The target was the lysozyme inhibitor LprI N-terminal domain-containing protein from Thalassomonas.

Target sequence: MYDSDSIDQDDLPDCEAKLKQIRSKSLELCDSFNKFSDECSFLCDAFAAVAREPDCITPETSEGIWYVNYRLKMQIRDYRDQIDEIHQGLQKLKLEQ

Starting binder: MNRRELNELFLEIARLLRKLARGASAREVKRELRRVADRLKRELPRMIAEGASEDNIRIARSMIAVYDYLANLSPEALERIVRRAAAQ

The two are predicted to dock like this:
């Protein structure tokens, strides 16, 4: 009993390929989220520090900071959706075993 | 400039400011911030001419404003902002 040839080709190669794809996506997601999390945390603290500065912030700059915050929230949601997708994919493979 | 490239610009702010926390001079970091702002100012008319979405145009304008603000801070103010952010 070895790789694909000693087992039903229709079942094992397809399931193994899907699991390998999910593992690859999961690894990429962990790496990108770690980088995003570090940069997001620093940006939040930097903009909090900007709010303490007495200098004038133009309406355009204030809107830009608001947009950055909006984009950070959207990217967090996107990461959450990707995690859910991986979870759903693993649950589906578990049920197919 | 597409949505993916625009989405990376807000995280680039953190990367540039962290150079200051890691010992780069405020002058060097301000120059890099100015370079990004200047690039975006050149890209914006191209984006408009190519029919970029209104959302992408607003994002680009917003990023120009943020980068300009940071680049135009005094070195001391930029250092205070970075120091406070790094202390968290």
């Amino acid at each position: 009993m070895y790789d694909s040839d000693s087992i039903d080709q229709d079942d094992l190669p397809d399931c193994e390929a899907k699991l390998k794809q999910i593992r690859s996506k999961s690894l990429e997601l962990c790496d990108s989220f770690n980088k995003f999390s570090d940069e997001c945390s620093f940006l939040c603290d930097a903009f909090a520090a900007v709010a303490r500065e007495p200098d004038c912030i133009t309406p355009e700059t204030s809107e830009g900071i608001w947009y950055v915050n909006y984009r950070l929230k959207m990217q967090i949601r996107d990461y959450r959706d990707q995690i859910d997708e991986i979870h759903q994919g693993l649950q589906k493979l578990k049920l197919e075993q | 400039m597409n949505r993916r490239e625009l989405n990376e610009l807000f995280l680039e702010i953190a990367r540039l400011l962290r150079k200051l926390a890691r010992g780069a001079s405020a002058r060097e970091v301000k120059r890099e911030l100015r370079r990004v702002a200047d690039r975006l100012k050149r890209e914006l008319p191209r984006m408009i001419a190519e029919g970029a979405s209104e959302d992408n145009i607003r994002i680009a304008r917003s990023m120009i404003a943020v980068y300009d603000y940071l680049a135009n801070l005094s070195p001391e103010a930029l250092e205070r902002i970075v120091r406070r952010a790094a202390a968290q």

Every structure and effect on binding here is a computed guess, presumably a sensible one, and none was measured.

## Step 1: Ser62Thr

We begin in the binder's third helix with Ser62Thr, whose predicted effect was strongly negative. In the parent, meaning the best design so far, Ser62 lay against the target's Tyr67. With threonine, the binder could no longer be placed reliably on the target. Threonine keeps the hydroxyl but adds a methyl group near the backbone, and there may have been no room for it.

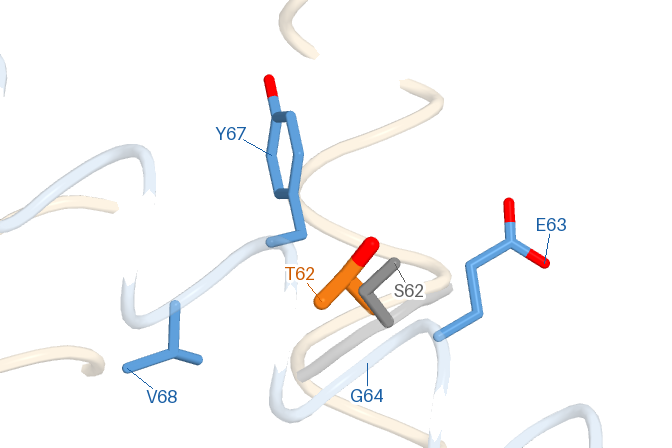
Ser62Thr, with the old side chain in gray, the new one in orange, and the target's Glu63, Gly64, Tyr67 and Val68 in blue. Each close-up shows one of several predicted models, with close polar atoms joined by dashes; only those that persist from model to model count as bonds in the text.

## Step 2: Ala14Leu

Ala14Leu, in the first helix, also had a large negative predicted effect. Alanine's methyl group had nestled against the target's Glu39 and Leu43, and leucine gave no convincing complex. Where helices meet this closely, a larger side chain probably holds them apart, however hydrophobic it is.

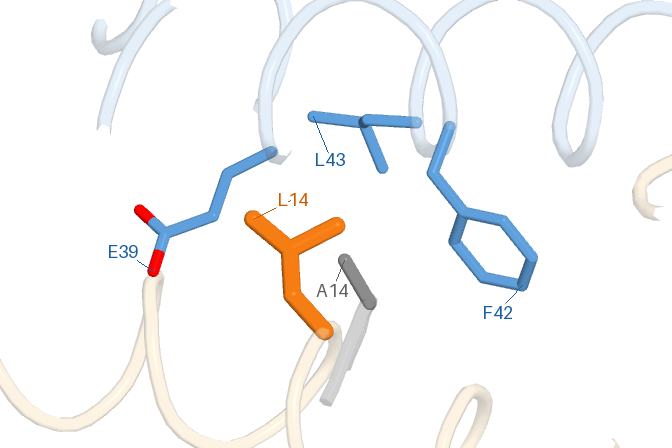
Ala14Leu beside the target's Glu39, Phe42 and Leu43.

## Step 3: Tyr69Ile

For Tyr69Ile, back in the third helix, the prediction was sharply negative. The tyrosine had covered the target's Val50 and Thr61, and without it the binding arrangement became uncertain. Isoleucine is shorter and branched, so it presumably could not span the surface that the flat ring had reached.

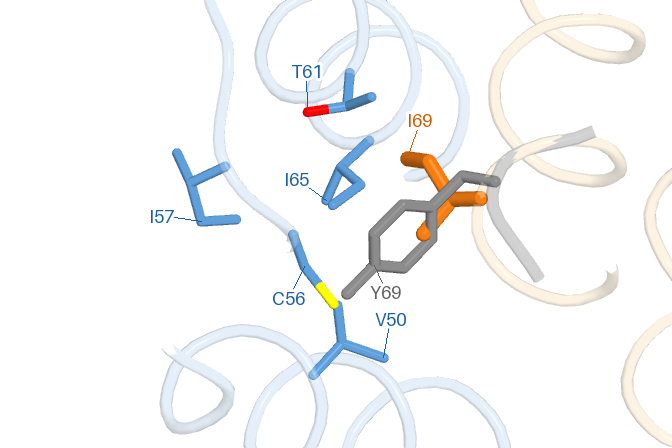
Tyr69Ile among the target's Val50, Cys56, Ile57, Thr61 and Ile65.

## Step 4: Arg84Pro

The swap Arg84Pro, in the fourth helix, came out strongly negative in the prediction. Arginine had rested on the target's Ala49 and formed a salt bridge with its Glu53, while sitting near the like charge of its Arg52. The proline variant had no dependable placement. Proline lacks the backbone hydrogen bond donor that a helix needs, so it may have distorted this whole stretch of the binder.

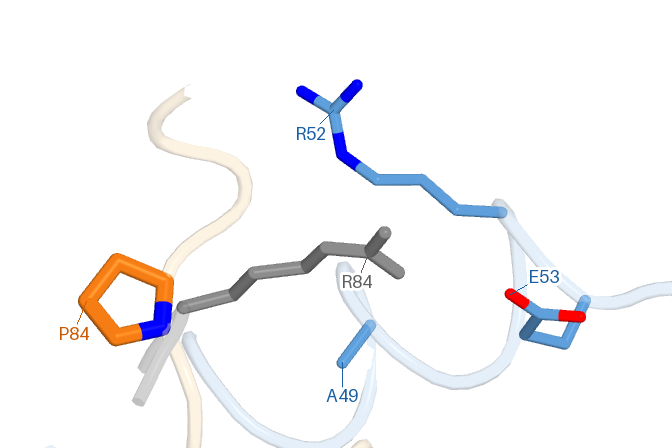
Arg84Pro facing the target's Ala49, Arg52 and Glu53.

## Step 5: Val82Met

In the same helix, Val82Met had a heavily negative predicted effect. Valine had only grazed the target's Phe42, yet methionine left the whole complex in doubt. So faint a contact does not explain so large a loss.

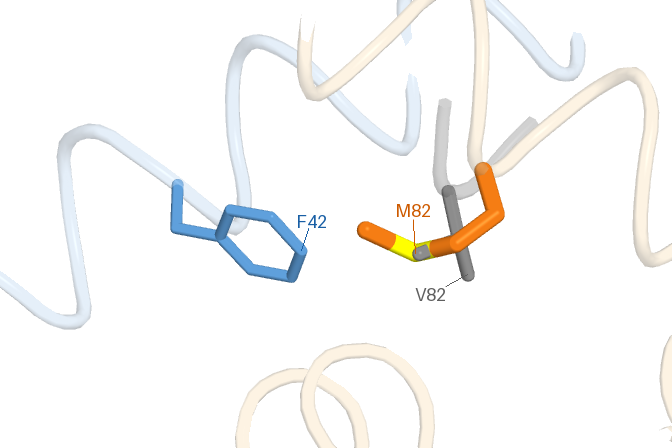
Val82Met near the target's Phe42.

## Step 6: Ala85His

One turn along came Ala85His, and the predicted effect was strongly negative. The alanine had been tucked against the target's Phe42, Asp45 and Ala46. With histidine, no trustworthy fit emerged, which suggests that a rigid, polar ring was too much for the space.

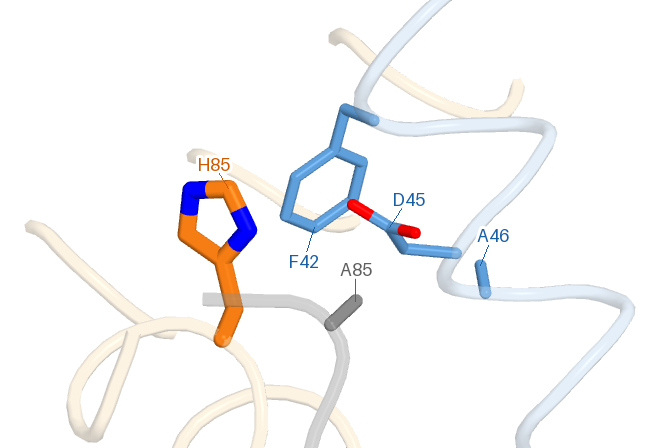
Ala85His laid onto the parent's pose, with the target's Phe42, Asp45 and Ala46.

## Step 7: Ala85Met

At the same position, Ala85Met was likewise predicted to be very negative. Methionine is flexible and nonpolar, but it gave no credible replacement for alanine's fit against the target's Phe42, Asp45 and Ala46. Taken with histidine, that points to size as the likely problem.

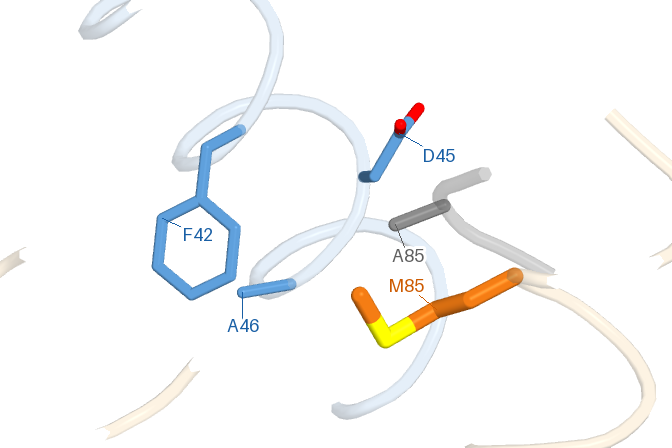
Ala85Met beside the target's Phe42, Asp45 and Ala46.

## Step 8: Leu17Val

Returning to the first helix, Leu17Val brought a large negative predicted effect. Leucine had leaned on the target's Phe42, whereas the valine variant found no clear seat. Valine is a carbon shorter and less comfortable in a helix, and either could have weakened the packing around that ring.

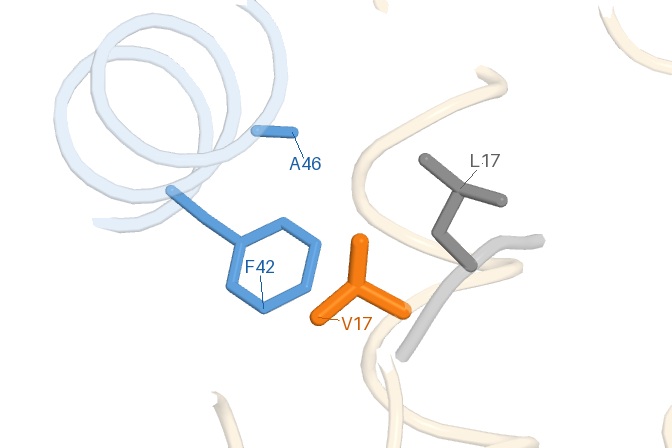
Leu17Val laid onto the parent's pose, with the target's Phe42 and Ala46.

## Step 9: Ile81Tyr

With Ile81Tyr, in the fourth helix, the predicted effect was steeply negative. Isoleucine had filled a patch formed by the target's Ala46, Ala49, Val50 and Glu53. Tyrosine left the binder's position unresolved, perhaps because a long ring with a polar tip was a poor match for this compact, largely nonpolar site.

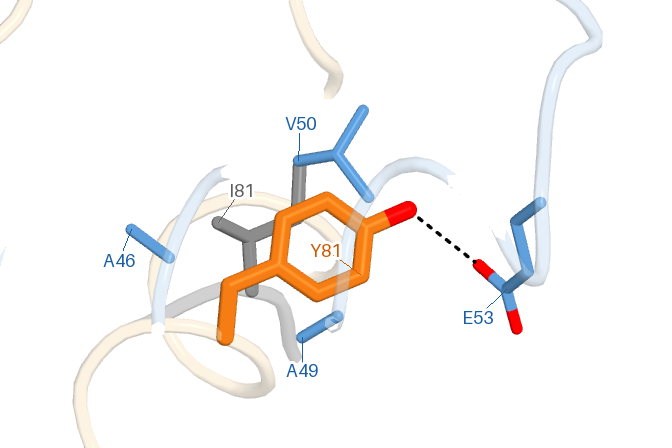
Ile81Tyr facing the target's Ala46, Ala49, Val50 and Glu53.

## Step 10: Ile81Leu

The predicted effect of Ile81Leu was strongly negative too. Leucine has the same size and much the same greasiness as isoleucine, yet it gave no reliable fit on that patch. Bulk therefore cannot be the whole story, and the site seems to be sensitive to where the side chain branches.

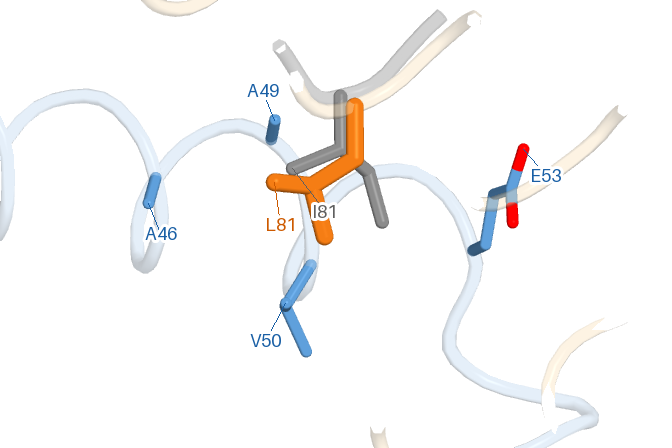
Ile81Leu with the target's Ala46, Ala49, Val50 and Glu53.

## Step 11: Ala77Leu

Ala77Leu, earlier in the fourth helix, had a negative predicted effect, though a less severe one. Alanine had just brushed the target's Glu53 and Asp55. Leucine pressed against that glutamate, and the binder's Tyr69 picked up the target's Cys56, but the binder's Ile81 lost touch with the target's Ala46 and Glu53. The new packing may have come at the expense of a better fit nearby. The starting design remained the parent.

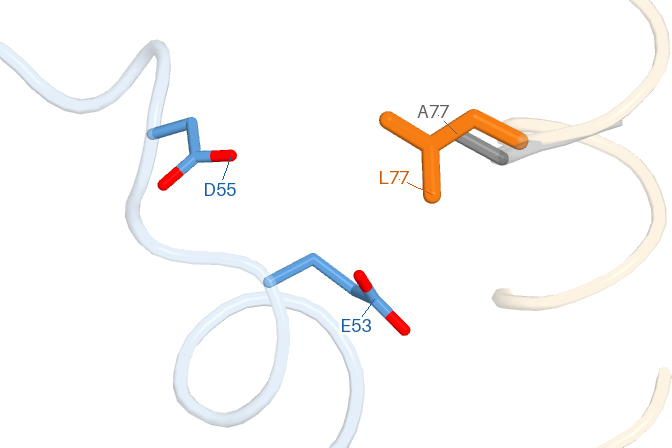
Ala77Leu near the target's Glu53 and Asp55.

## Step 12: Arg3Ser

Near the start of the first helix, Arg3Ser had a positive predicted effect. Arginine had held its charge close to the target's Arg71, and serine formed a hydrogen bond with that residue instead. Replacing repulsion with a small, neutral partner is a plausible reason for the gain. Elsewhere, the binder's Arg15 gained a salt bridge to the target's Glu39, while the binder's Met63 came away from the target's Val68. This variant became the parent.

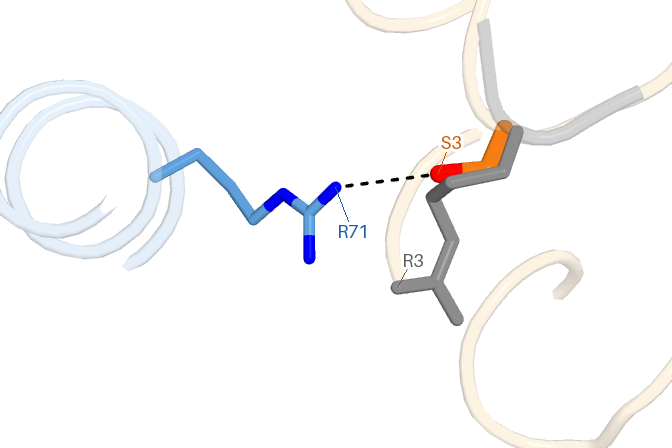
Arg3Ser beside the target's Arg71.

## Step 13: Phe10Ser

Phe10Ser followed in the same helix, and the prediction was positive. Phenylalanine had lain against the target's Val68 and Arg71, while serine touched its Tyr67 and Val68.

The neighbours shifted as well. The binder's Asn7 settled against the target's Arg71, and the binder's Met63 met the target's Gly64. The binder's Leu11 traded the target's Phe36 and Glu39 for Leu72, and the new hydrogen bond from the binder's Ser3 disappeared. Removing the ring may have let the helices seat more comfortably, although no single contact accounts for the result. The new parent carried both serines.

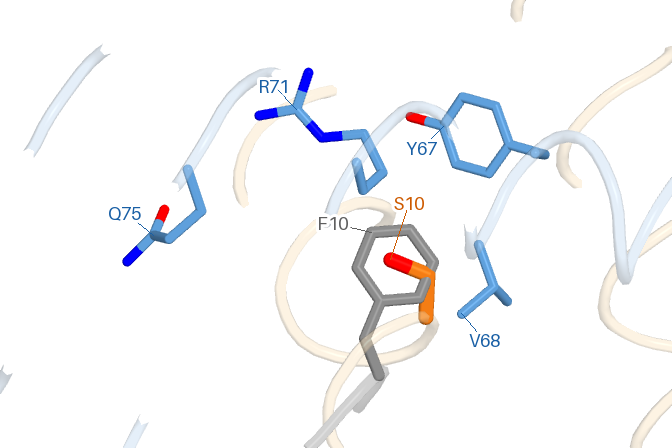
Phe10Ser with the target's Tyr67, Val68, Arg71 and Gln75.

## Step 14: Arg84Glu

Reversing a charge in the fourth helix with Arg84Glu had an essentially neutral predicted effect. Glutamate kept the packing on the target's Ala49 and exchanged a salt bridge to its Glu53 for one to its Arg52. The target offers both charges here, so either seems to find a partner. This also suggests that proline's trouble lay in the backbone more than in the lost arginine. The parent kept Arg84.

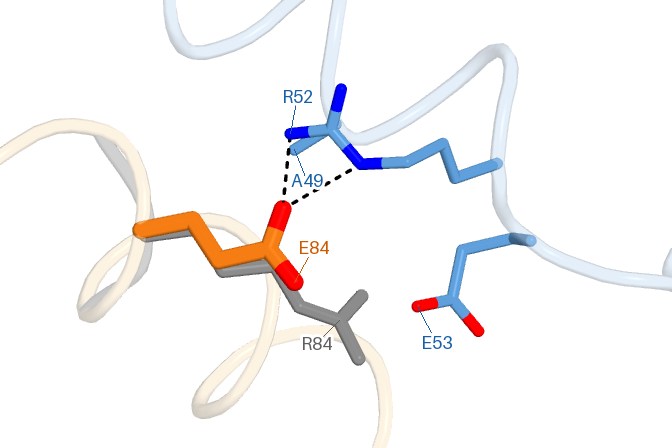
Arg84Glu facing the target's Ala49, Arg52 and Glu53.

## Step 15: Ala85Arg

Next door, Ala85Arg produced a strongly negative predicted effect. Alanine's close fit against the target's Phe42, Asp45 and Ala46 gave way to an ill-defined complex. Arginine could in principle pair with that aspartate, but like histidine and methionine it was probably too large.

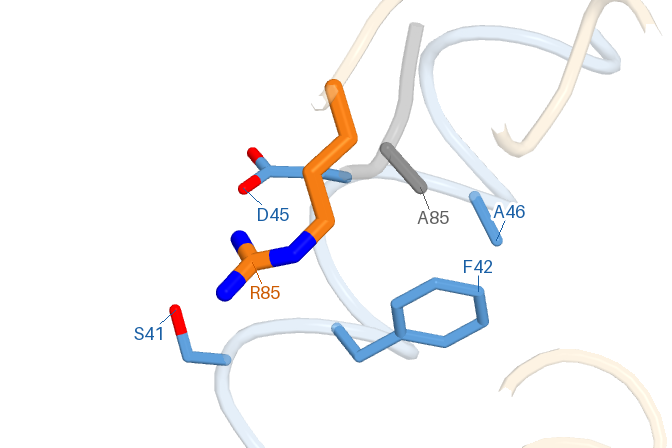
Ala85Arg laid onto the parent's pose, with the target's Ser41, Phe42, Asp45 and Ala46.

## Step 16: Ile59Met

For Ile59Met, in the third helix, the predicted effect was strongly positive. Isoleucine had reached only the target's Tyr67. Methionine kept that contact and extended to the target's Val68 and Arg71, presumably because its longer, unbranched chain could follow the surface of the helix.

On the binder's first helix, Ser3 regained its hydrogen bond to the target's Arg71, and Asn7 moved its packing from that arginine to the target's Gln75. The binder's Leu11 returned from the target's Leu72 to Phe36, and the binder's Ser10 let go of the target's Val68. This swap was kept.

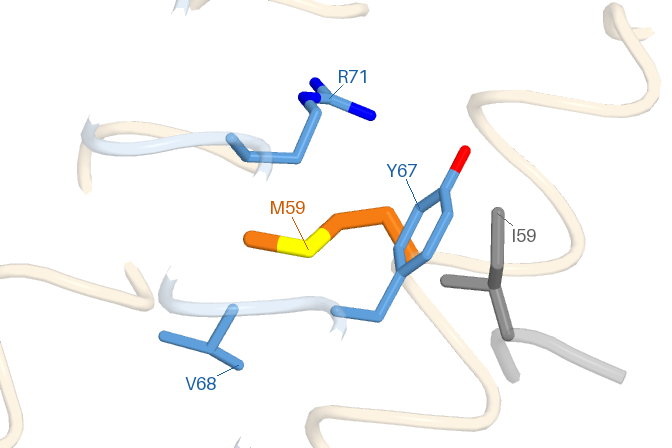
Ile59Met beside the target's Tyr67, Val68 and Arg71.

## What the target wants from a binder

The best design in the series combined Arg3Ser, Phe10Ser and Ile59Met. It ranked far above the start, with a confidently predicted interface.

Final binder: MNSRELNELSLEIARLLRKLARGASAREVKRELRRVADRLKRELPRMIAEGASEDNIRMARSMIAVYDYLANLSPEALERIVRRAAAQ

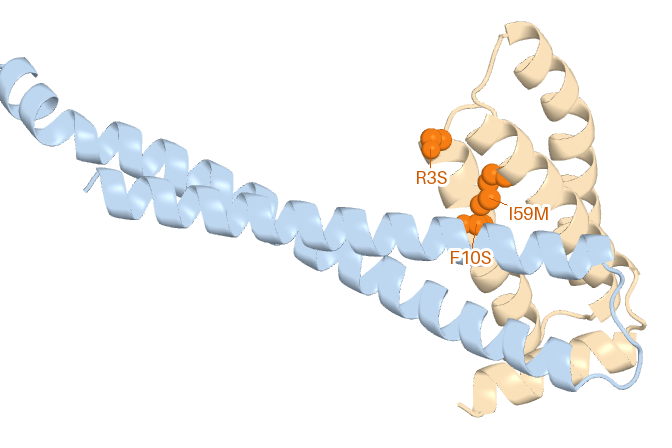
The final complex, with the target in pale blue, the binder in pale orange and the side chains that differ from the start as orange spheres.

Around the target's Tyr67, Val68 and Arg71, the predictions favor a long, flexible methionine at binder position 59, a small serine over phenylalanine at 10, and a neutral hydrogen-bonding residue over a positive charge at 3.

Across the rest of the interface, they favor closely matched shapes. On the binder, that means leucine at 17 for the target's Phe42, tyrosine at 69 for its Val50 and Thr61, and isoleucine at 81 for the patch around its Ala46 and Ala49. Binder positions 14, 62 and 85 did best small, as alanine, serine and alanine. Salt bridges accompanied this packing in the model, from the binder's Arg15, Arg18 and Arg80 to the target's Glu39, Asp38 and Glu53, although those arginines were never swapped. Binder position 84 accepted either charge.

Finally, the predictions favor avoiding bulk at the small positions, proline in the fourth helix, and larger residues at binder positions 77 and 82. They also call for caution with swaps that look conservative, since serine to threonine, leucine to valine and isoleucine to leucine each carried a large predicted cost.